# Substitutions in a minibinder against a blue copper domain protein

The target is a blue (type 1) copper domain-containing protein from an Acidobacteriota bacterium.

Target sequence: MPDWSIKIVPASSGGGAAFQPDIQGYNQGDPLPAQQDDLVTWNNTTDDTHQPWPTDSNYNPLSDADVLPRGSATYLSDPIPAGKSSRPSYDVAQPDGSPQTWTIYYFCKLHPTIETERGSIEATIPPSA

Starting minibinder sequence: SFERFLRGLSPAKREVARRIHAADSVEAFARATRDFPEARVYTVLHLLYAAGFVSAELYRRFRAYLDQ

A model of the two together, with the target as the first chain:
Amino acid sequence: MPDWSIKIVPASSGGGAAFQPDIQGYNQGDPLPAQQDDLVTWNNTTDDTHQPWPTDSNYNPLSDADVLPRGSATYLSDPIPAGKSSRPSYDVAQPDGSPQTWTIYYFCKLHPTIETERGSIEATIPPSA
Amino acid sequence: SFERFLRGLSPAKREVARRIHAADSVEAFARATRDFPEARVYTVLHLLYAAGFVSAELYRRFRAYLDQ
């Protein structure tokens, strides 16, 4: 069971899709709040396939070489068919340099020119146990 | 070096990393990981493989098991 879900929904304008945290009061394009080691699932409610894919803060995609080898902290999801959820969930990972907070930016790799298909996760280190 | 790798993981990943590292068969892997979320098992398996602590053959077999 994931800790968080992000819905992939028809965008409110523009004809493409959007990413919306499945949290009461959150809107399309809002960042998902999460902690390190939280499990995140994308739930594709649209009639197209989508694939969350990591980007820099300007939504330029990370190269396949930086993402695909190994289940690195950067691989977010396989392609998600229409009406399906991502599997496995994404296990939120701290980047190099051990920051206390970081933002994971992503877009849909399959629709890179559709600007509504952009999202982010705002992540923090959980409190010490 | 394996102990150094473990110290670089979040606490939530360390025990599953130890268990996967010790598994030499799919049956051992399945037993060792059944108590952890599937996503965490996937992530830690990839991290161990990338760091050289799981062979390519075991990685392939463990991934085939998980992907079912």

All structures and binding effects described here come from computation, not from measurement.

## R40N/T43H

For binding to the target, R40N/T43H is predicted to be very harmful. In the starting design, the first incumbent, binder Arg40 forms a salt bridge with target Asp91 and a hydrogen bond to the backbone of target Asp37, while binder Thr43 rests against Asp91. The variant has no reliable placement on the target. Asparagine lacks arginine's charge and reach, and histidine is bulkier than threonine, so either substitution could be responsible.

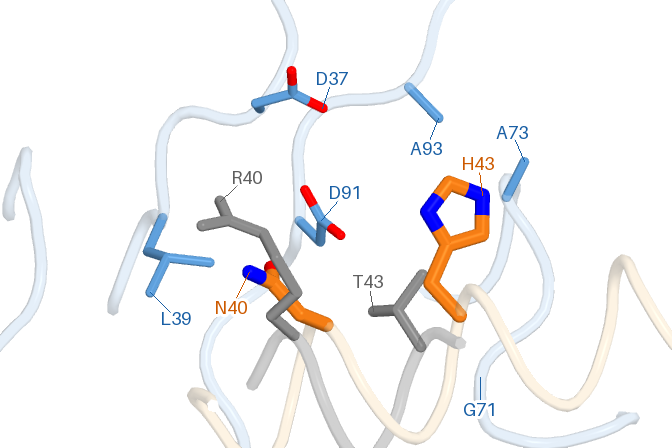
R40N/T43H near target Asp37, Leu39 and Asp91, with old side chains in gray, new ones in orange and target residues in blue. Only one of the repeated predictions is pictured each time, with dashes for its possible hydrogen bonds; the text follows the consensus of the predictions, so the two can differ.

## D24E/H46D

The binder with D24E/H46D is predicted to outbind the incumbent, and replaces it. Binder position 24, in a loop, makes no lasting target contact with either side chain. On helix 4, Asp46 lies against target Arg70 and Gly71 as His46 did, while binder Ala12 loses its packing on target Asp37. A carboxylate plausibly suits the positive Arg70, although no salt bridge appears and the substitutions are not tested separately.

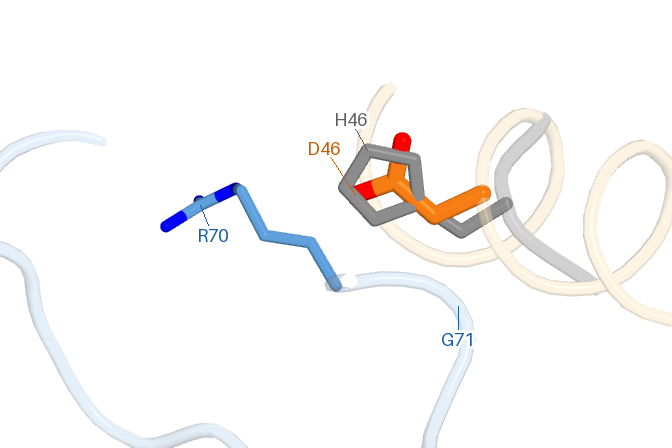
H46D beside target Arg70 and Gly71.

## A39L

Introducing A39L brings a steep decline in predicted binding. Binder Ala39, on helix 4, fits against target Leu39 and Ser89; the leucine meets target Pro88 instead, and the binder shifts. Its Ala12 and Glu38 gain packing on target Asp37 and Pro88, respectively, but its Tyr42, Thr43 and Asp46 come away from target Pro88, Asp91 and Arg70. The site seems too tight for leucine, and alanine stays.

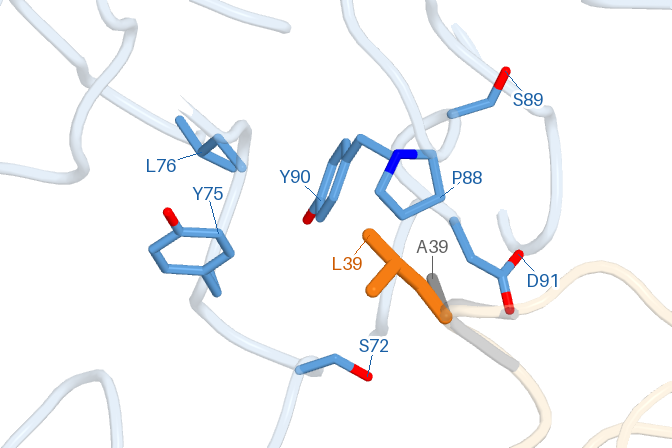
A39L near target Pro88, Ser89 and Asp91, with the old binder laid onto the new pose.

## S10N/R63K

For the S10N/R63K variant, predicted affinity declines sharply, and the incumbent stands. Binder Ser10, in a loop, touches target Gln36 and hydrogen-bonds to target Asp37, while binder Arg63, on helix 5, sits near the like-charged target Arg70. The model finds no dependable binding arrangement for the variant. Asparagine may not reproduce the geometry of serine's hydroxyl, and lysine leaves the charge at 63 unchanged, but their effects cannot be separated.

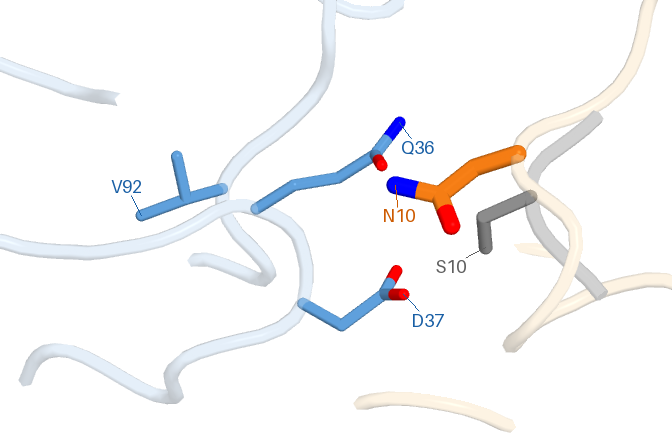
S10N near target Gln36 and Asp37, with the variant laid onto the earlier design's pose.

## L47V/R63F

Introduced into the binder, L47V/R63F compromises the predicted affinity and is not kept. On helix 4, binder Leu47 grazes target Gly71, Ser72 and Ala73, whereas the shorter valine grazes only Gly71. Binder Phe63 packs against target Arg70, replacing a like-charge approach. Binder Ala12 also regains target Asp37, and binder Asp46 hydrogen-bonds to the Gly71 backbone. These mostly favorable-looking changes do not explain the decline.

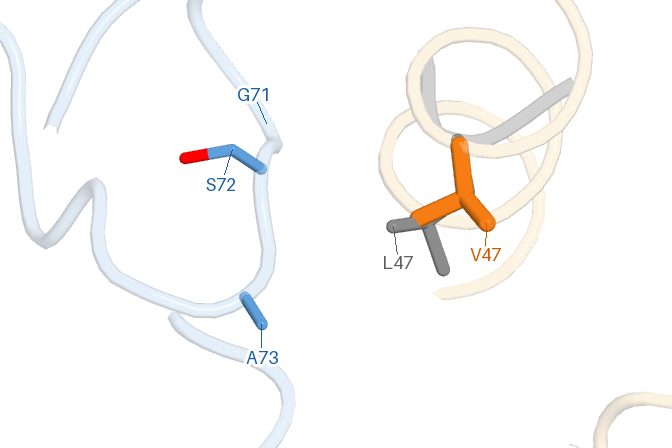
L47V beside target Gly71, Ser72 and Ala73.

## E38R/L47D

E38R/L47D is computed to be severely harmful to binding, and is discarded. Binder Glu38, on helix 4, forms a salt bridge with target Arg87, and binder Leu47 skims the stretch from target Gly71 to Ala73. The variant's position on the target is uncertain. Reversing the charge at 38 would turn attraction into repulsion, a likely cause, though an aspartate at 47 may add its own cost.

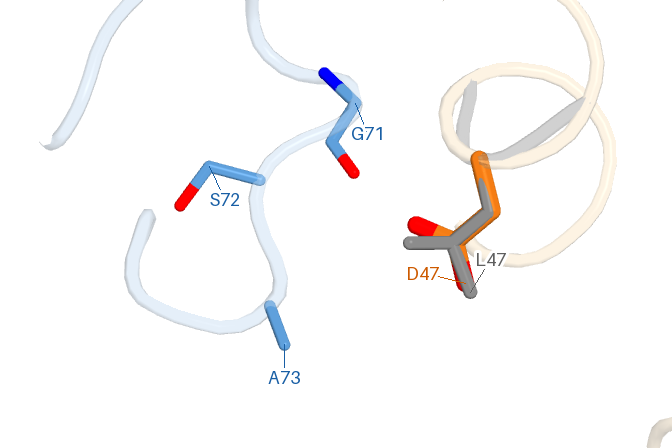
L47D near target Gly71, Ser72 and Ala73, with the variant laid onto the earlier design's pose.

## L47R

The binder with L47R is expected to underperform the incumbent, so leucine remains. Binder Arg47 packs against target Gly71, which leucine only brushes, so closer contact here is not sufficient. One possible reason is that the added positive charge is unwelcome near target Arg70.

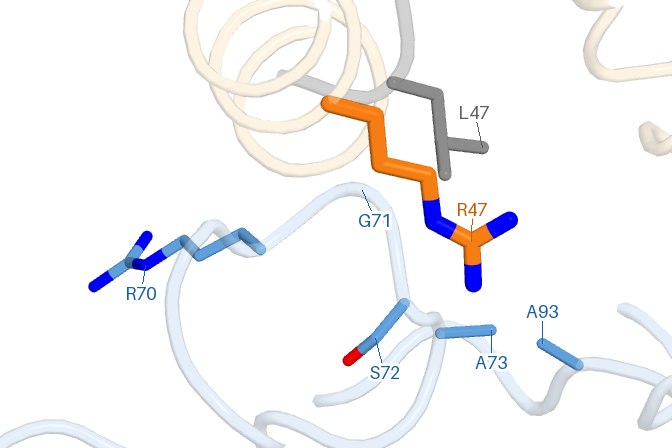
L47R near target Arg70, Gly71 and Ser72.

## A39Q

Introduce A39Q and the result is a large decline in predicted binding. The fit of binder Ala39 against target Leu39 and Ser89 gives way to a complex that cannot be modelled with confidence. Since polar glutamine and nonpolar leucine both fare badly as single substitutions, size is the likely problem, and the incumbent keeps its alanine.

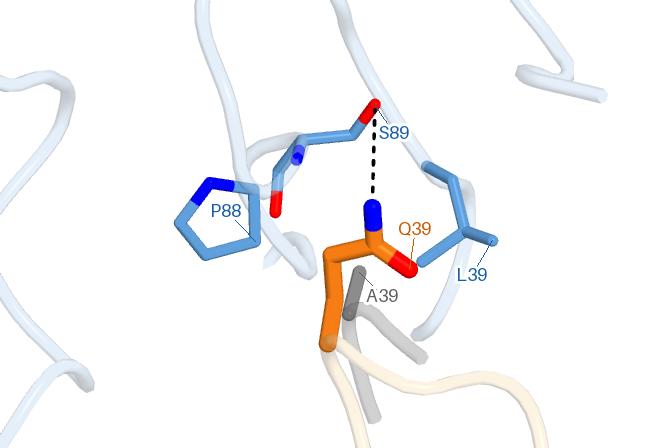
A39Q near target Leu39, Pro88 and Ser89.

## S10I/P37Y

For the S10I/P37Y variant, computed affinity falls steeply, and neither substitution is retained. Isoleucine cannot make the hydrogen bond from binder Ser10 to target Asp37. Tyrosine replaces binder Pro37, a compact, rigid loop residue that leans on target Leu39. No well-defined complex emerges, which could reflect the missing hydroxyl at 10, the bulk at 37, or both.

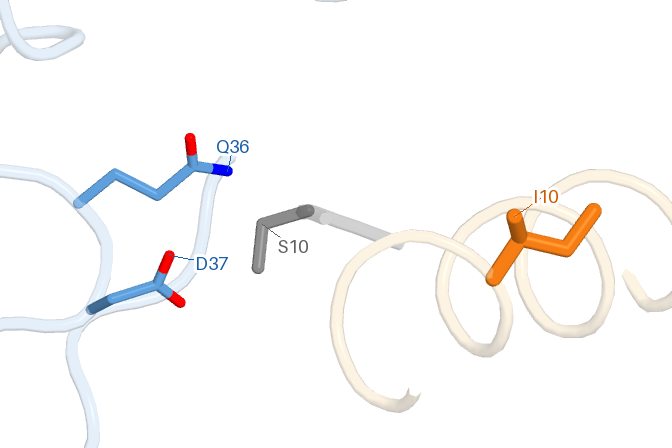
S10I near target Gln36 and Asp37, with the variant laid onto the earlier design's pose.

## R4E/A12M

In the binder, R4E/A12M improves the predicted affinity, and this variant becomes the incumbent. Binder position 4, on helix 1, has no persistent target contact before or after. On helix 2, binder Ala12 only just reaches target Asp37, whereas the longer, flexible methionine packs against it. That added contact is a plausible source of the gain, but an indirect effect of the charge reversal at 4 cannot be excluded.

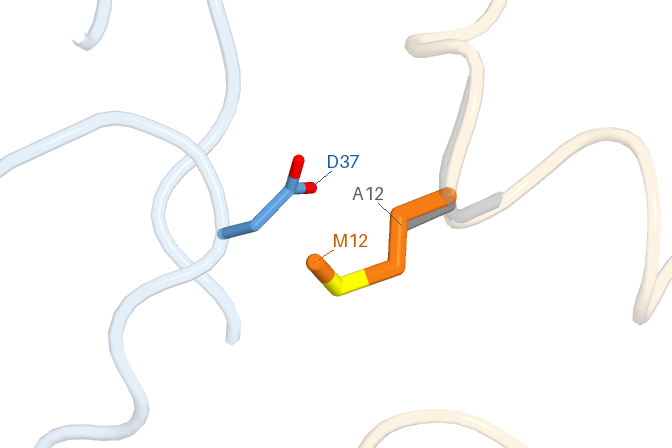
A12M beside target Asp37.

## F62Y

For binding to the target, F62Y is predicted to be essentially inconsequential. Neither ring at binder position 62, on helix 5, engages the target steadily, so the added hydroxyl presumably finds no partner there. The incumbent keeps Phe62.

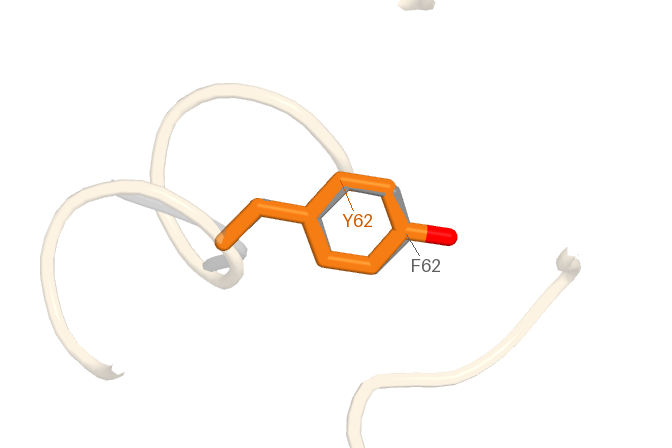
F62Y, with no target residue close enough to be drawn.

## E38Q/R40K

The binder with E38Q/R40K is predicted to fall far short of the incumbent, which stays. Neutral Gln38 gives up the binder's salt bridge to target Arg87 and makes only glancing contact; the backbone hydrogen bond from binder Leu66 to Arg87 also disappears. Binder Lys40 preserves arginine's bonds to the target Asp37 backbone and to Asp91, adding a salt bridge to Asp37 and packing on Asp91. The contacts therefore point to the losses at Arg87, although lysine is not tested alone.

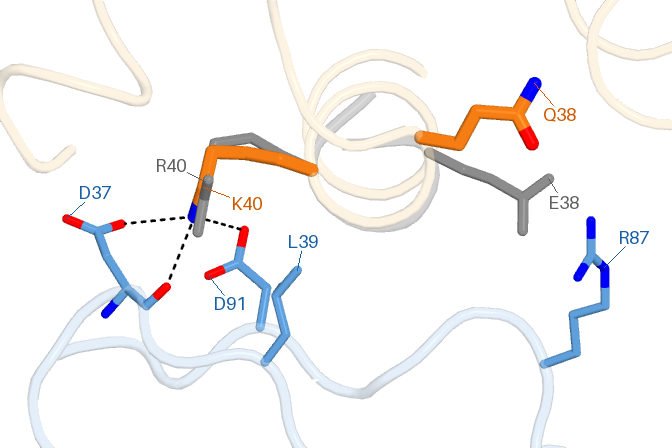
E38Q/R40K near target Asp37, Arg87 and Asp91.

## K13S/R40L

Introducing K13S/R40L produces a major decline in modelled binding, and the variant is dropped. Binder Lys13, on helix 2, forms salt bridges with target Asp37 and Asp91, and binder Arg40 engages the same pair. Serine and leucine take away the positive charge facing these aspartates, which probably explains why no credible docking is found.

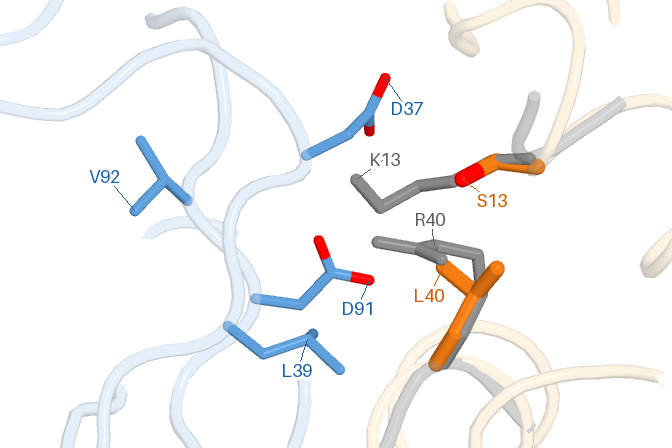
K13S/R40L near target Asp37 and Asp91, with the variant laid onto the earlier design's pose.

## M12L/D46T

For the M12L/D46T variant, predicted affinity declines, leaving the incumbent in place. Binder Leu12 still packs against target Asp37, as methionine does. Binder Thr46, however, loses aspartate's contact with target Arg70 and Gly71 and merely brushes Pro69. This agrees with a preference for an acid near Arg70, though leucine may share the responsibility.

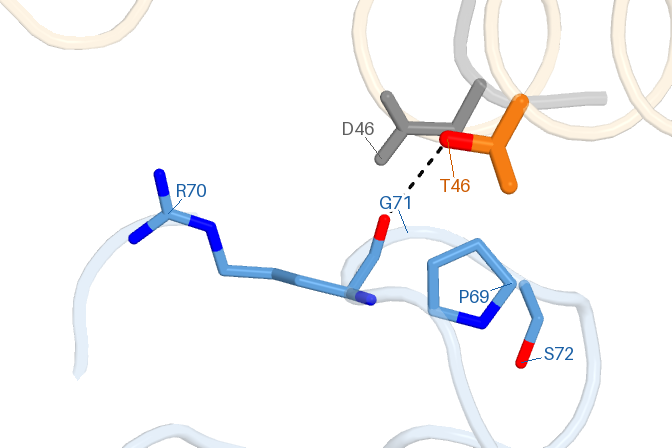
D46T near target Pro69, Arg70 and Gly71.

## S10A/P37E

Introduced into the binder, S10A/P37E gives a badly compromised computed affinity and is set aside. Alanine removes the hydroxyl with which binder Ser10 bonds to target Asp37, and glutamate puts a charge where binder Pro37 meets the nonpolar target Leu39. The variant cannot be placed reliably. Every replacement of Ser10 has this result, but each comes with a second substitution, so the case for serine is indirect.

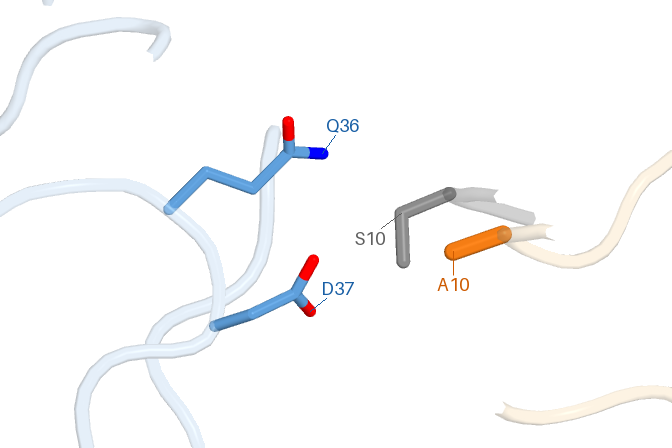
S10A beside target Gln36 and Asp37.

## R63K/L66K

R63K/L66K is predicted to harm binding greatly, and is not carried forward. In the incumbent's helix 5, Arg63 lies near target Arg70, and the backbone of Leu66 hydrogen-bonds to target Arg87. The variant yields no trustworthy complex. Lysine retains a backbone able to make that bond, but its charge may be repelled by Arg87. R63K also occurs in S10N/R63K, so it cannot be assumed harmless.

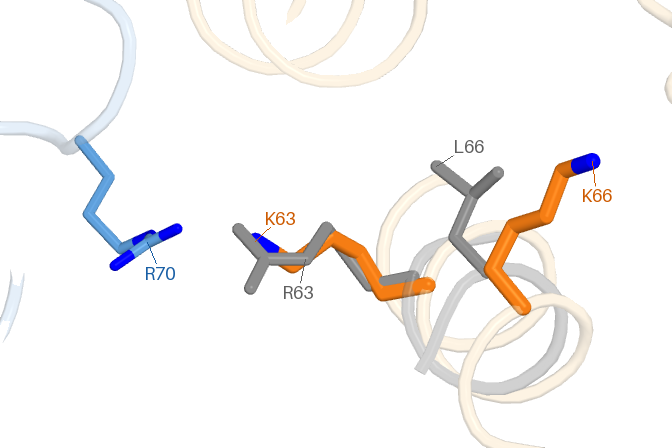
R63K/L66K near target Arg70, with the variant laid onto the earlier design's pose.

## K13Q

The binder with K13Q is expected to underperform the incumbent by a wide margin, and lysine stays. Binder Lys13 pairs with target Asp37 and Asp91 and also packs against the latter; with glutamine, the binding mode is unresolved. Glutamine is fairly long and can donate hydrogen bonds, so this single substitution suggests that the positive charge itself matters.

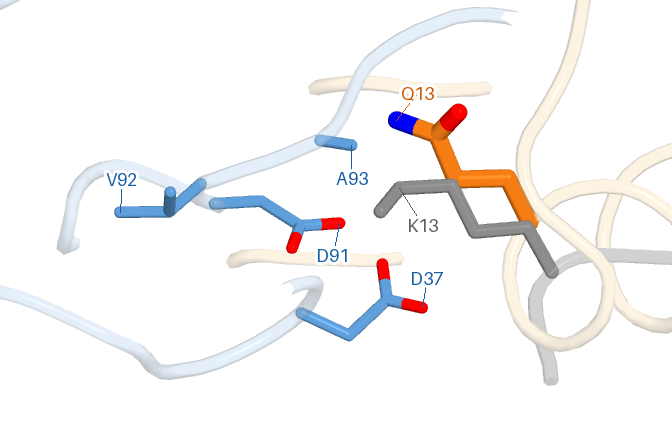
K13Q near target Asp37 and Asp91.

## L47Y

Introduce L47Y and predicted binding improves, making this variant the incumbent. Binder Leu47, which by this stage packs against target Gly71, gives way to a tyrosine that lightly touches target Ala93. Binder Arg40 also gains packing on target Asp91. The large, neutral ring may seat helix 4 slightly differently, but its own faint contact does not account for the gain.

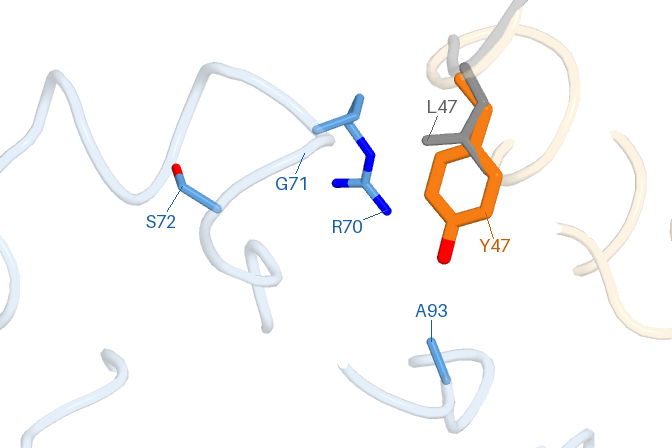
L47Y near target Gly71, Ser72 and Ala93.

## The final design

The best design overall carries R4E/A12M/D24E/H46D/L47Y. It is predicted to bind far better than the starting design, with a confidently modelled interface.

Final sequence: SFEEFLRGLSPMKREVARRIHAAESVEAFARATRDFPEARVYTVLDYLYAAGFVSAELYRRFRAYLDQ

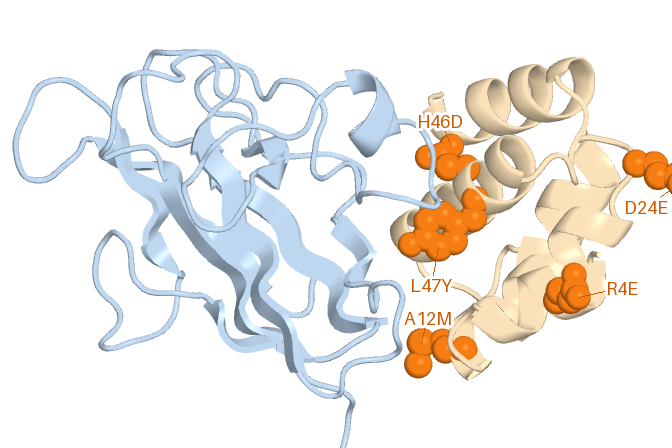
The final complex, with the target in pale blue, the binder in pale orange and the side chains that differ from the start as orange spheres.

## What this target wants from a binder

The predictions favor long, positive side chains at binder positions 13 and 40, facing the target's strand residues Asp37 and Asp91. The evidence is most direct for Lys13, since Arg40 is never changed alone. Around this acidic patch, the favored binder has a small hydrogen-bonding serine at 10, a methionine at 12 against Asp37, and Thr43 against Asp91.

Beside it, the predictions favor a close fit: a small alanine at binder position 39 against target Leu39 and Ser89, flanked by binder Pro37 on Leu39 and binder Tyr42 on target Pro88. Tyr42 itself is never varied.

The target's loop arginines appear to call for the opposite charge. Binder Glu38 pairs with Arg87, which also bonds to the backbone of binder Leu66. Aspartate is tentatively favored at binder position 46, near target Arg70, although it is not among the final design's interface contacts. At 47, tyrosine is preferred to leucine, and leucine to arginine.

The predictions argue most clearly against enlarging binder Ala39 or neutralizing binder Lys13. On the weaker evidence of paired substitutions, they also discourage removing the charge at 38 or 40, replacing Ser10 or Pro37, and placing lysine at 63 or 66.